Student: What is the target, and where is its site?

Tutor: It is a tail protein, possibly just one domain of it. The site spans strands and neighbouring loops, including the chain's C-terminal end.

Student: Here is the target sequence: MPKAGITRNWRGYLAVTKLYEVQEAVYRRLTSDTALMPMIKGVYDYVPEKTLLPYVTFSRVYSEPFETKTSTGEIVTLTLDVFSEAKGKKESIHILKQIEASLTPELEVEGAFLMDQSVVSREVQEIAESLYQATIEYKIKLDWSE

And here is the starting design, a 67-residue minibinder: MRIYLRDERGRYRKVEPSQVESVEPADPSNPSASGENVNDGDIVTFEGQRYEVEVFTDTKARAFLLQ

Co-folded model of the target and the binder:
């Protein structure tokens, strides 16, 4: 039978990925947050041309397999970017803080048991003249229901 | 702390430590505070059934039904 673990597709685990369900859970949480939404023009997966600042976008979503004696699933890394043209880092940091507050209660991910969710990193930088990018990265450990 | 009891079918039922009928500590020299939390490896009894605890964070645990 499978001796070289490479005979799994991407992996037995990756065939059941919840990448989209994680992104949807985050999207619904953020767009339902009445403290966050007045601070931004929107939350986007695809950013339309001429989108007004400030806004939040999903910049990266990926996962890697995760298996223990009691768990089979994936660790999802999800990255959100905030873009702002306000002078200085204040607006982008304030938006980032509200995003984190909104995501502090555990996510509900369809078809998976959420084992843990945590912030991996936060960063704010001026990426061009008068354009600030704040980034927050989450790690979400899931056990898939079989 | 929330404890997610998992039955043999993989269905989850959420309970709190105060609702647990008894706890058999995994380490008797360092038991959990009664009714407030559970430790990794503890055996909890709920509705007459025993579950082995797996702790993820200070606020979340899962427990598997022992057969």
């Amino acid at each position: 039978m499978p001796k070289a673990g490479i005979t799994r597709n991407w992996r037995g685990y990756l065939a059941v990925t919840k990448l989209y369900e994680v992104q949807e859970a985050v999207y619904r949480r953020l767009t339902s947050d009445t403290a966050l939404m007045p601070m931004i023009k929107g939350v986007y997966d695809y950013v339309p041309e001429k989108t007004l600042l400030p806004y939040v976008t999903f910049s990266r979503v990926y996962s890697e397999p995760f298996e223990t004696k009691t768990s089979t699933g994936e660790i999802v890394t999800l990255t959100l970017d905030v873009f702002s043209e306000a002078k200085g880092k204040k607006e982008s940091i304030h938006i980032l803080k509200q995003i984190e507050a909104s995501l502090t209660p555990e996510l509900e991910v369809e078809g998976a048991f959420l084992m843990d969710q945590s912030v991996v990193s936060r960063e704010v930088q001026e990426i061009a003249e008068s354009l600030y990018q704040a980034t927050i990265e989450y790690k979400i450990k899931l056990d898939w229901s079989e | 702390m929330r404890i997610y009891l998992r039955d043999e079918r993989g269905r989850y039922r959420k309970v709190e430590p105060s609702q647990v009928e008894s706890v058999e500590p995994a380490d008797p020299s360092n038991p959990s505070a009664s009714g407030e939390n559970v430790n990794d490896g503890d055996i909890v009894t709920f509705e007459g059934q025993r579950y082995e605890v797996e702790v993820f964070t200070d606020t979340k645990a899962r427990a598997f039904l022992l057969q």

Tutor: That design has no reliable modelled placement on the target. Every structure and outcome we discuss comes from computation, not from an assay.

Student: Would you expect K60R/R62Y to loosen the binder's hold?

Tutor: Yes, the predicted hold loosens. Both positions lie in the binder's sixth strand, but neither version docks convincingly, so contacts cannot explain the difference. The starting design remains the parent sequence.

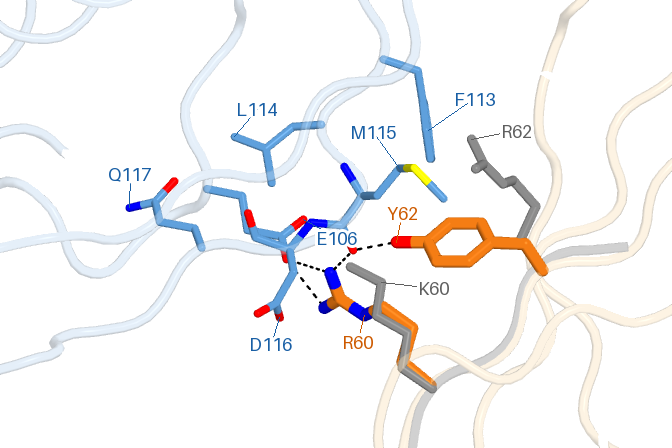
K60R/R62Y near target E106, F113 and M115, with the old binder overlaid on the new pose, old side chains gray, new ones orange and target residues blue. Throughout, dashed lines are the polar contacts of just the one model drawn; some don't hold up in repeat predictions, and the text doesn't count them.

Student: Rank R6K/G10H against the parent sequence.

Tutor: The mutant appears far stronger in the prediction and becomes the parent sequence. A defined pose emerges. K6, in the binder's first strand, forms a salt bridge with target D143 and hydrogen-bonds to the backbone of target T70. H10, in the second strand, rests against target Y13 and pairs backbone to backbone with target E146. The mutations arrive together, so neither gets sole credit.

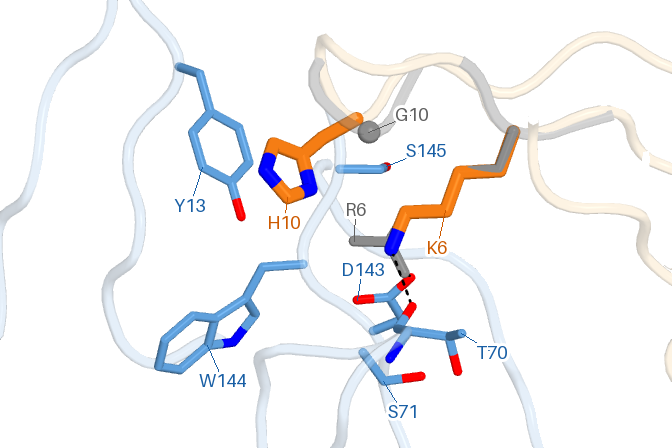
R6K/G10H with target Y13, T70 and D143, the old binder overlaid on the new pose.

Student: What is the expected outcome of H10G/R11I?

Tutor: Binding is likely impaired. Binder H10 loses its packing and backbone bond, while I11 gives up the arginine's contact with target E146 and only grazes S145. Binder Y12 gains a backbone bond to S145, apparently too little to make up for a looser grip on the target's C-terminus.

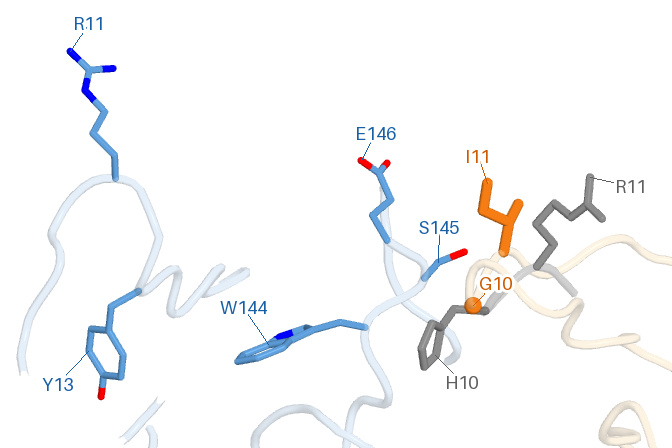
H10G/R11I beside target Y13, W144, S145 and E146.

Student: Would R62K/F64W loosen the hold?

Tutor: Yes, greatly, in the prediction, and no dependable pose remains. In the parent sequence, R62 hydrogen-bonds to target T70 and S71, lies against F113 and forms a salt bridge with D143, while neighbouring F64 leans on T70. Lysine keeps the charge but may be unable to reproduce that network. The bulkier tryptophan could also be responsible.

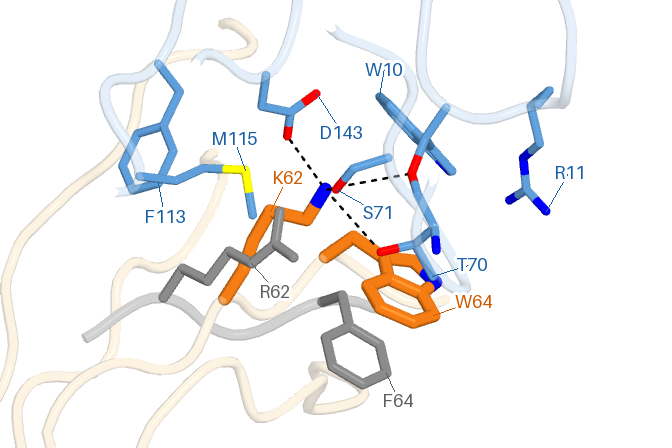
R62K/F64W with target T70, S71, F113 and D143.

Student: Which binds more strongly, Y12K/R62M or the parent sequence?

Tutor: The parent sequence is predicted to. Binder Y12 touches target F113 and S145 and hydrogen-bonds to D143. K12 keeps the F113 contact, forms a salt bridge with D143 and bonds to S145. M62 rests on T70 and F113 but loses the arginine's polar network. The pose shifts, gaining bonds to target T68, K69 and T70 while shedding contacts with E106 and E146, which seems a poor exchange.

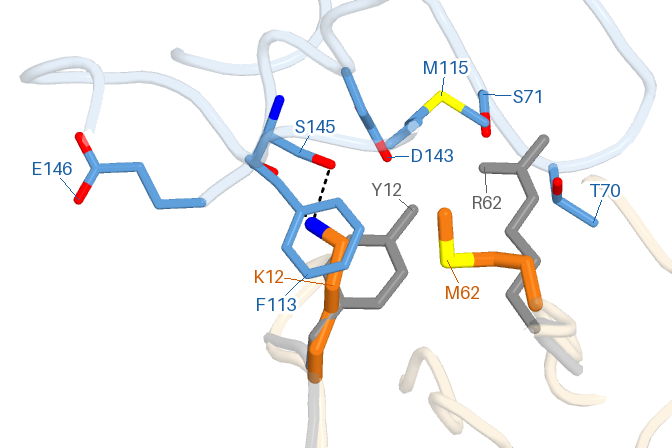
Y12K/R62M near target T70, F113, D143 and S145, the old binder overlaid on the new pose.

Student: What is the forecast for F56V/F64L?

Tutor: Binding is likely improved, and this becomes the parent sequence. In the binder's fifth strand, F56 contacts target F113 and M115, whereas V56 touches only M115. L64 keeps the contact with T70, and binder R62 now also reaches M115. Smaller hydrophobic side chains may let the surfaces settle together, though we cannot tell which mutation matters.

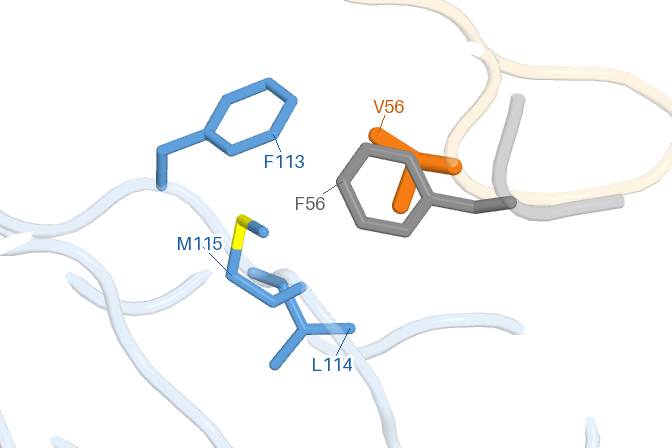
F56V beside target F113, L114 and M115.

Student: Would you expect R9Y/K60E to loosen the hold?

Tutor: Yes, the modelled hold loosens. Binder K60 forms a salt bridge with target E106, lies against F113 and hydrogen-bonds to the L114 backbone. E60 instead pairs with target K141 in a different pose, plausibly because E106 repels it. In a binder loop, R9 only brushes target E146, and Y9 makes no lasting contact.

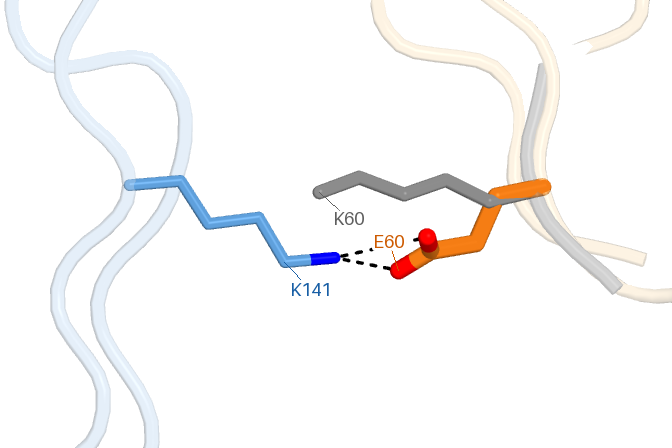
K60E with target K141, the old binder overlaid on the new pose.

Student: How does K60E/L64I rank?

Tutor: The parent sequence is predicted to bind far more strongly. Again E60 trades target E106 for K141 in another pose, and I64 loses the leucine's contact with T70. The repeat casts suspicion on the charge reversal, although it never appears alone.

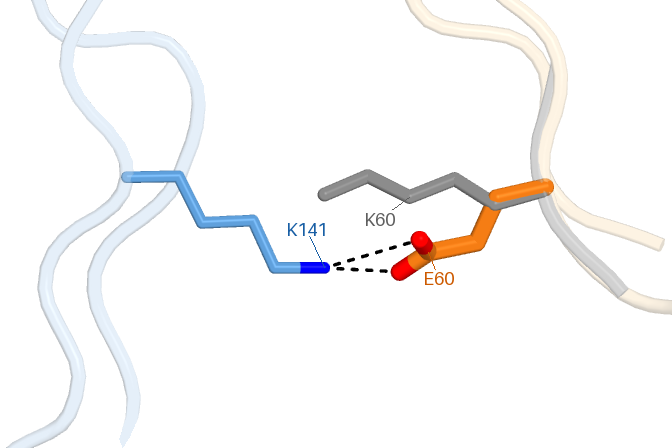
K60E and target K141, with the old binder laid over the new pose.

Student: What should we expect from Y4S/H10G?

Tutor: Binding is likely much impaired. S4, in the first strand, still touches target F113, but offers far less surface than tyrosine. G10 keeps the backbone bond to E146 but loses the histidine's packing, which in this parent sequence is against target W10. Binder R2 also loses its salt bridge with E106, and R62 its contact with M115. Y12 gains a backbone bond to S145, but removing both rings probably costs more.

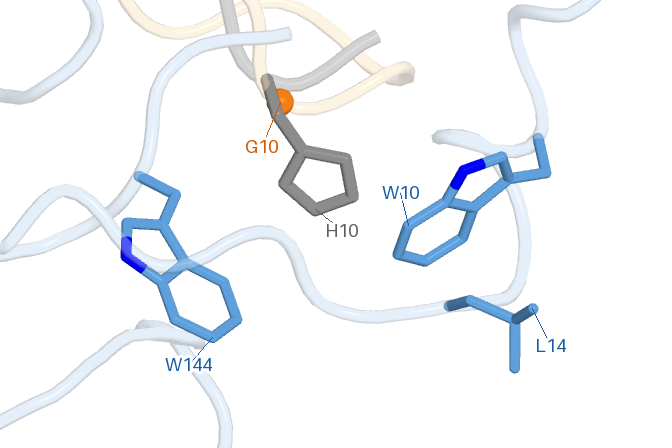
H10G near target W10, L14 and W144.

Student: Does R2P/E54D loosen the hold?

Tutor: Yes, it is predicted to. Proline removes the salt bridge from the binder's first strand to target E106 and generally suits strands poorly. Position 54, in the fifth strand, only skims target T70 either way. Binder V55 and T57 pick up contacts, but H10's backbone bond to E146, V56's packing on M115 and K60's on E106 disappear, suggesting a disturbance across the interface.

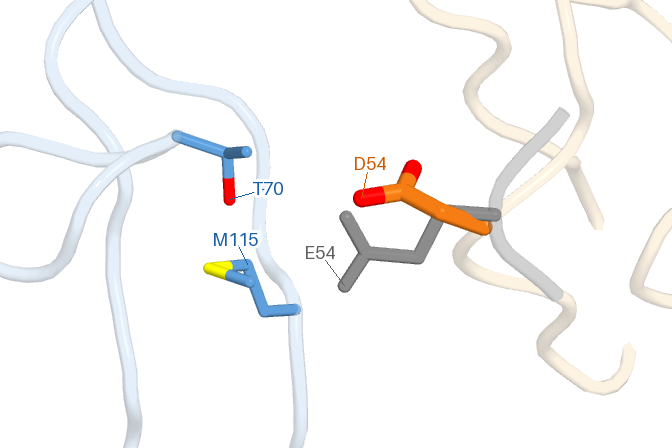
E54D beside target T70 and M115.

Student: Rank R11E/Y12E against the parent sequence.

Tutor: The parent sequence appears far stronger, and the mutant has no credible modelled pose. Binder R11 lies against target E146, and Y12 against F113, D143 and S145. Glutamates here would face acidic residues, so repulsion and loss of the tyrosine ring are both plausible causes.

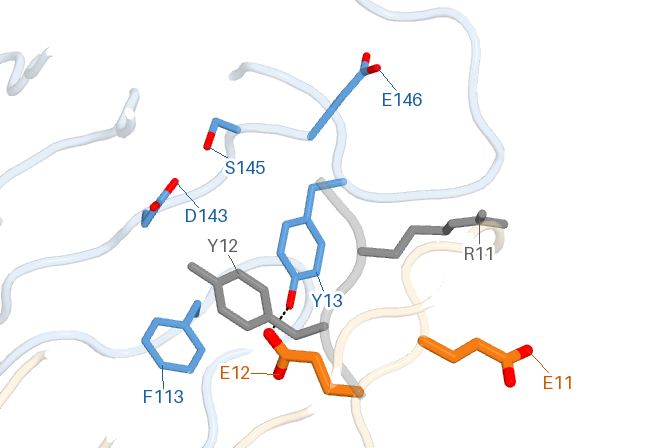
R11E/Y12E with target F113, D143, S145 and E146.

Student: What is the expected outcome of H10M/R62Q?

Tutor: Binding is likely much impaired, with no trustworthy pose. Binder H10's contacts with target W10 and E146 go, as does R62's network. Glutamine can hydrogen-bond, but it is shorter than arginine and cannot form a salt bridge with D143. The methionine's share is unclear.

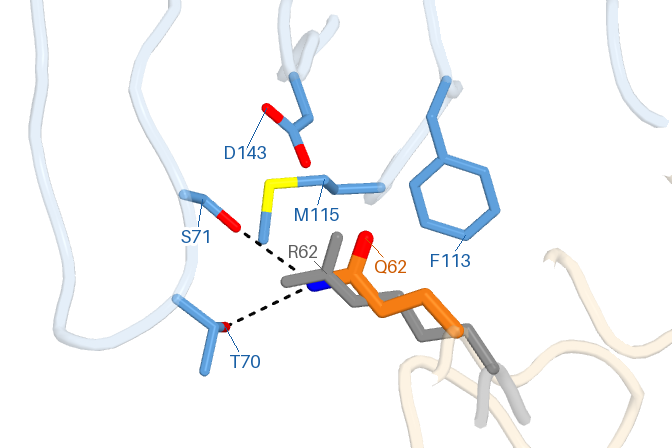
R62Q among target T70, S71, F113, M115 and D143.

Student: Would you expect K6R/T57S to loosen the hold?

Tutor: No, the predicted hold tightens, and this becomes the parent sequence. R6, the starting residue restored, binds target D143 and the T70 backbone just as lysine does. Position 57, in the fifth strand, has no persistent target contact before or after, and binder Y12 loses its packing against D143. The contacts do not explain the gain.

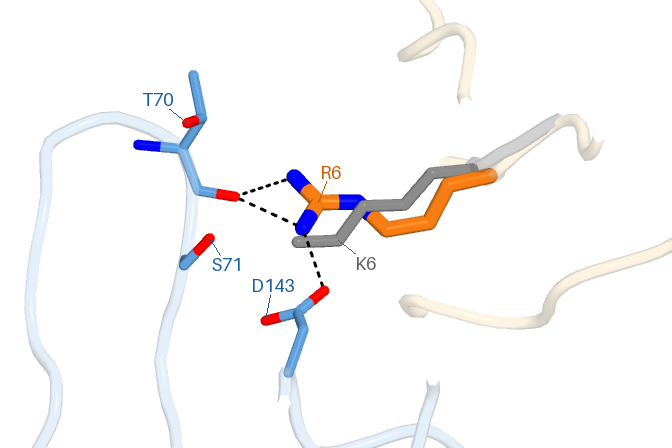
K6R beside target T70, S71 and D143.

Student: Which is stronger, Y12E/R62Q or the parent sequence?

Tutor: The parent sequence, by a wide predicted margin, and the mutant has no settled pose. Binder Y12 and R62 both touch target F113 and bond to D143. Replacing them probably weakens both interactions while bringing a negative charge near D143.

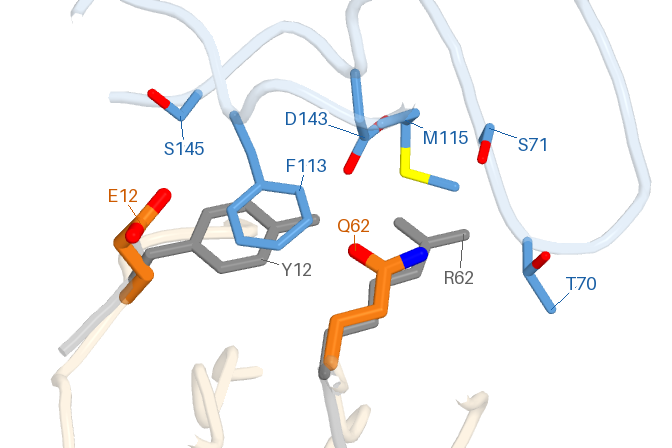
Y12E/R62Q near target T70, F113, D143 and S145, the mutant overlaid on the earlier design's pose.

Student: What is the forecast for Y12V/G35D?

Tutor: Binding is likely much impaired, and the pose becomes uncertain. Valine lacks the tyrosine's reach toward target F113 and S145 and cannot replace its hydrogen bond to D143. Binder G35 sits in a loop without steady target contact, though replacing it could affect the fold.

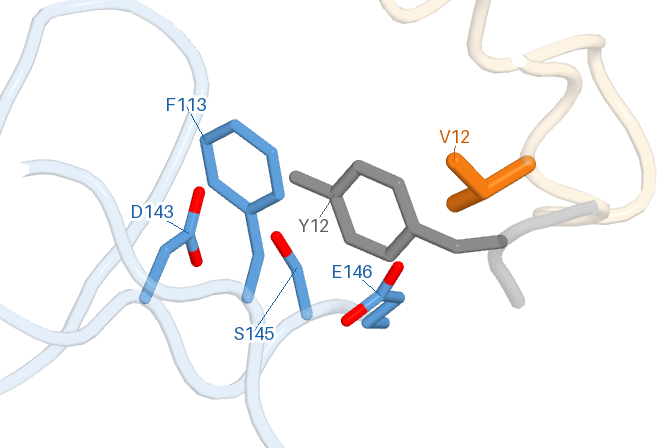
Y12V with target F113, D143, S145 and E146.

Student: Would Y4F/R6Q loosen the hold?

Tutor: Yes, sharply, according to the prediction. Binder F4 still rests on target F113, but Q6 loses the salt bridge with D143 and the bond to the T70 backbone. Binder R62 adds packing against T70. The lost charge is the likelier cause, though the tyrosine's hydroxyl goes too.

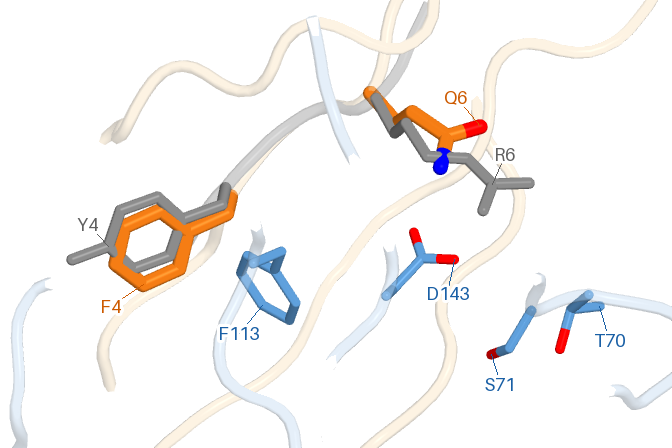
Y4F/R6Q beside target T70, F113 and D143.

Student: How does Y12M/K60H rank?

Tutor: The parent sequence is predicted to bind far more strongly, and the mutant finds no reliable placement. Methionine cannot supply binder Y12's hydrogen bond to target D143. Histidine, shorter than lysine and mostly neutral, is probably a poor partner for target E106.

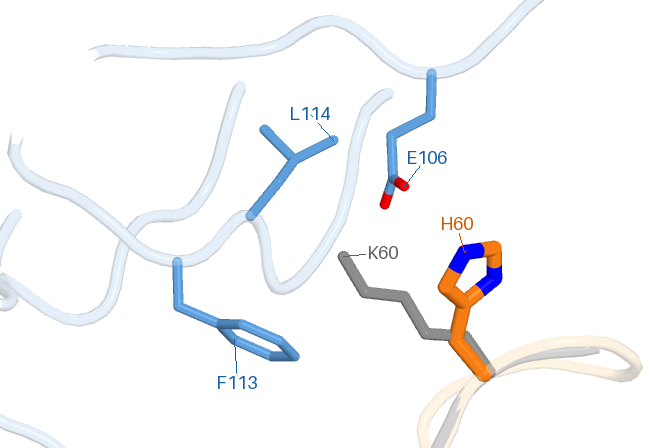
Y12M/K60H, shown at K60H with target E106, F113 and L114, the mutant overlaid on the earlier design's pose.

Student: Which design is best overall?

Tutor: The parent sequence made by K6R/T57S: MRIYLRDERHRYRKVEPSQVESVEPADPSNPSASGENVNDGDIVTFEGQRYEVEVVSDTKARALLLQ

It differs from the start by G10H/F56V/T57S/F64L, has a confidently modelled interface and is predicted to bind far more strongly.

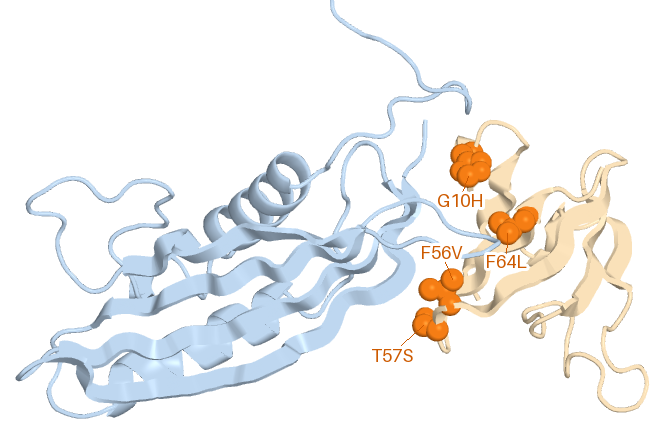
The whole final complex, with the target pale blue, the binder pale orange and side chains that differ from the start as orange spheres.

Student: So what does this target want from a binder?

Tutor: The predictions favor long, positive side chains facing its acidic residues. Binder R6 and R62 pair with target D143 and hydrogen-bond to T70, R2 and K60 pair with E106, and R9 and R11 with E146. They also favor aromatic rings at binder positions 4 and 12 against target F113, with Y12 bonding to D143, and histidine at 10, whose backbone pairs with E146. Modest hydrophobic residues, V56 and L64, suit target M115 and T70.

They disfavor acidic residues at binder positions 11, 12 and 60, loss of the charge at 2 or 6, small residues at 4 and 10, and the replacements tried for Y12 and R62. Because every mutant carries paired mutations, these preferences for individual positions remain inferences.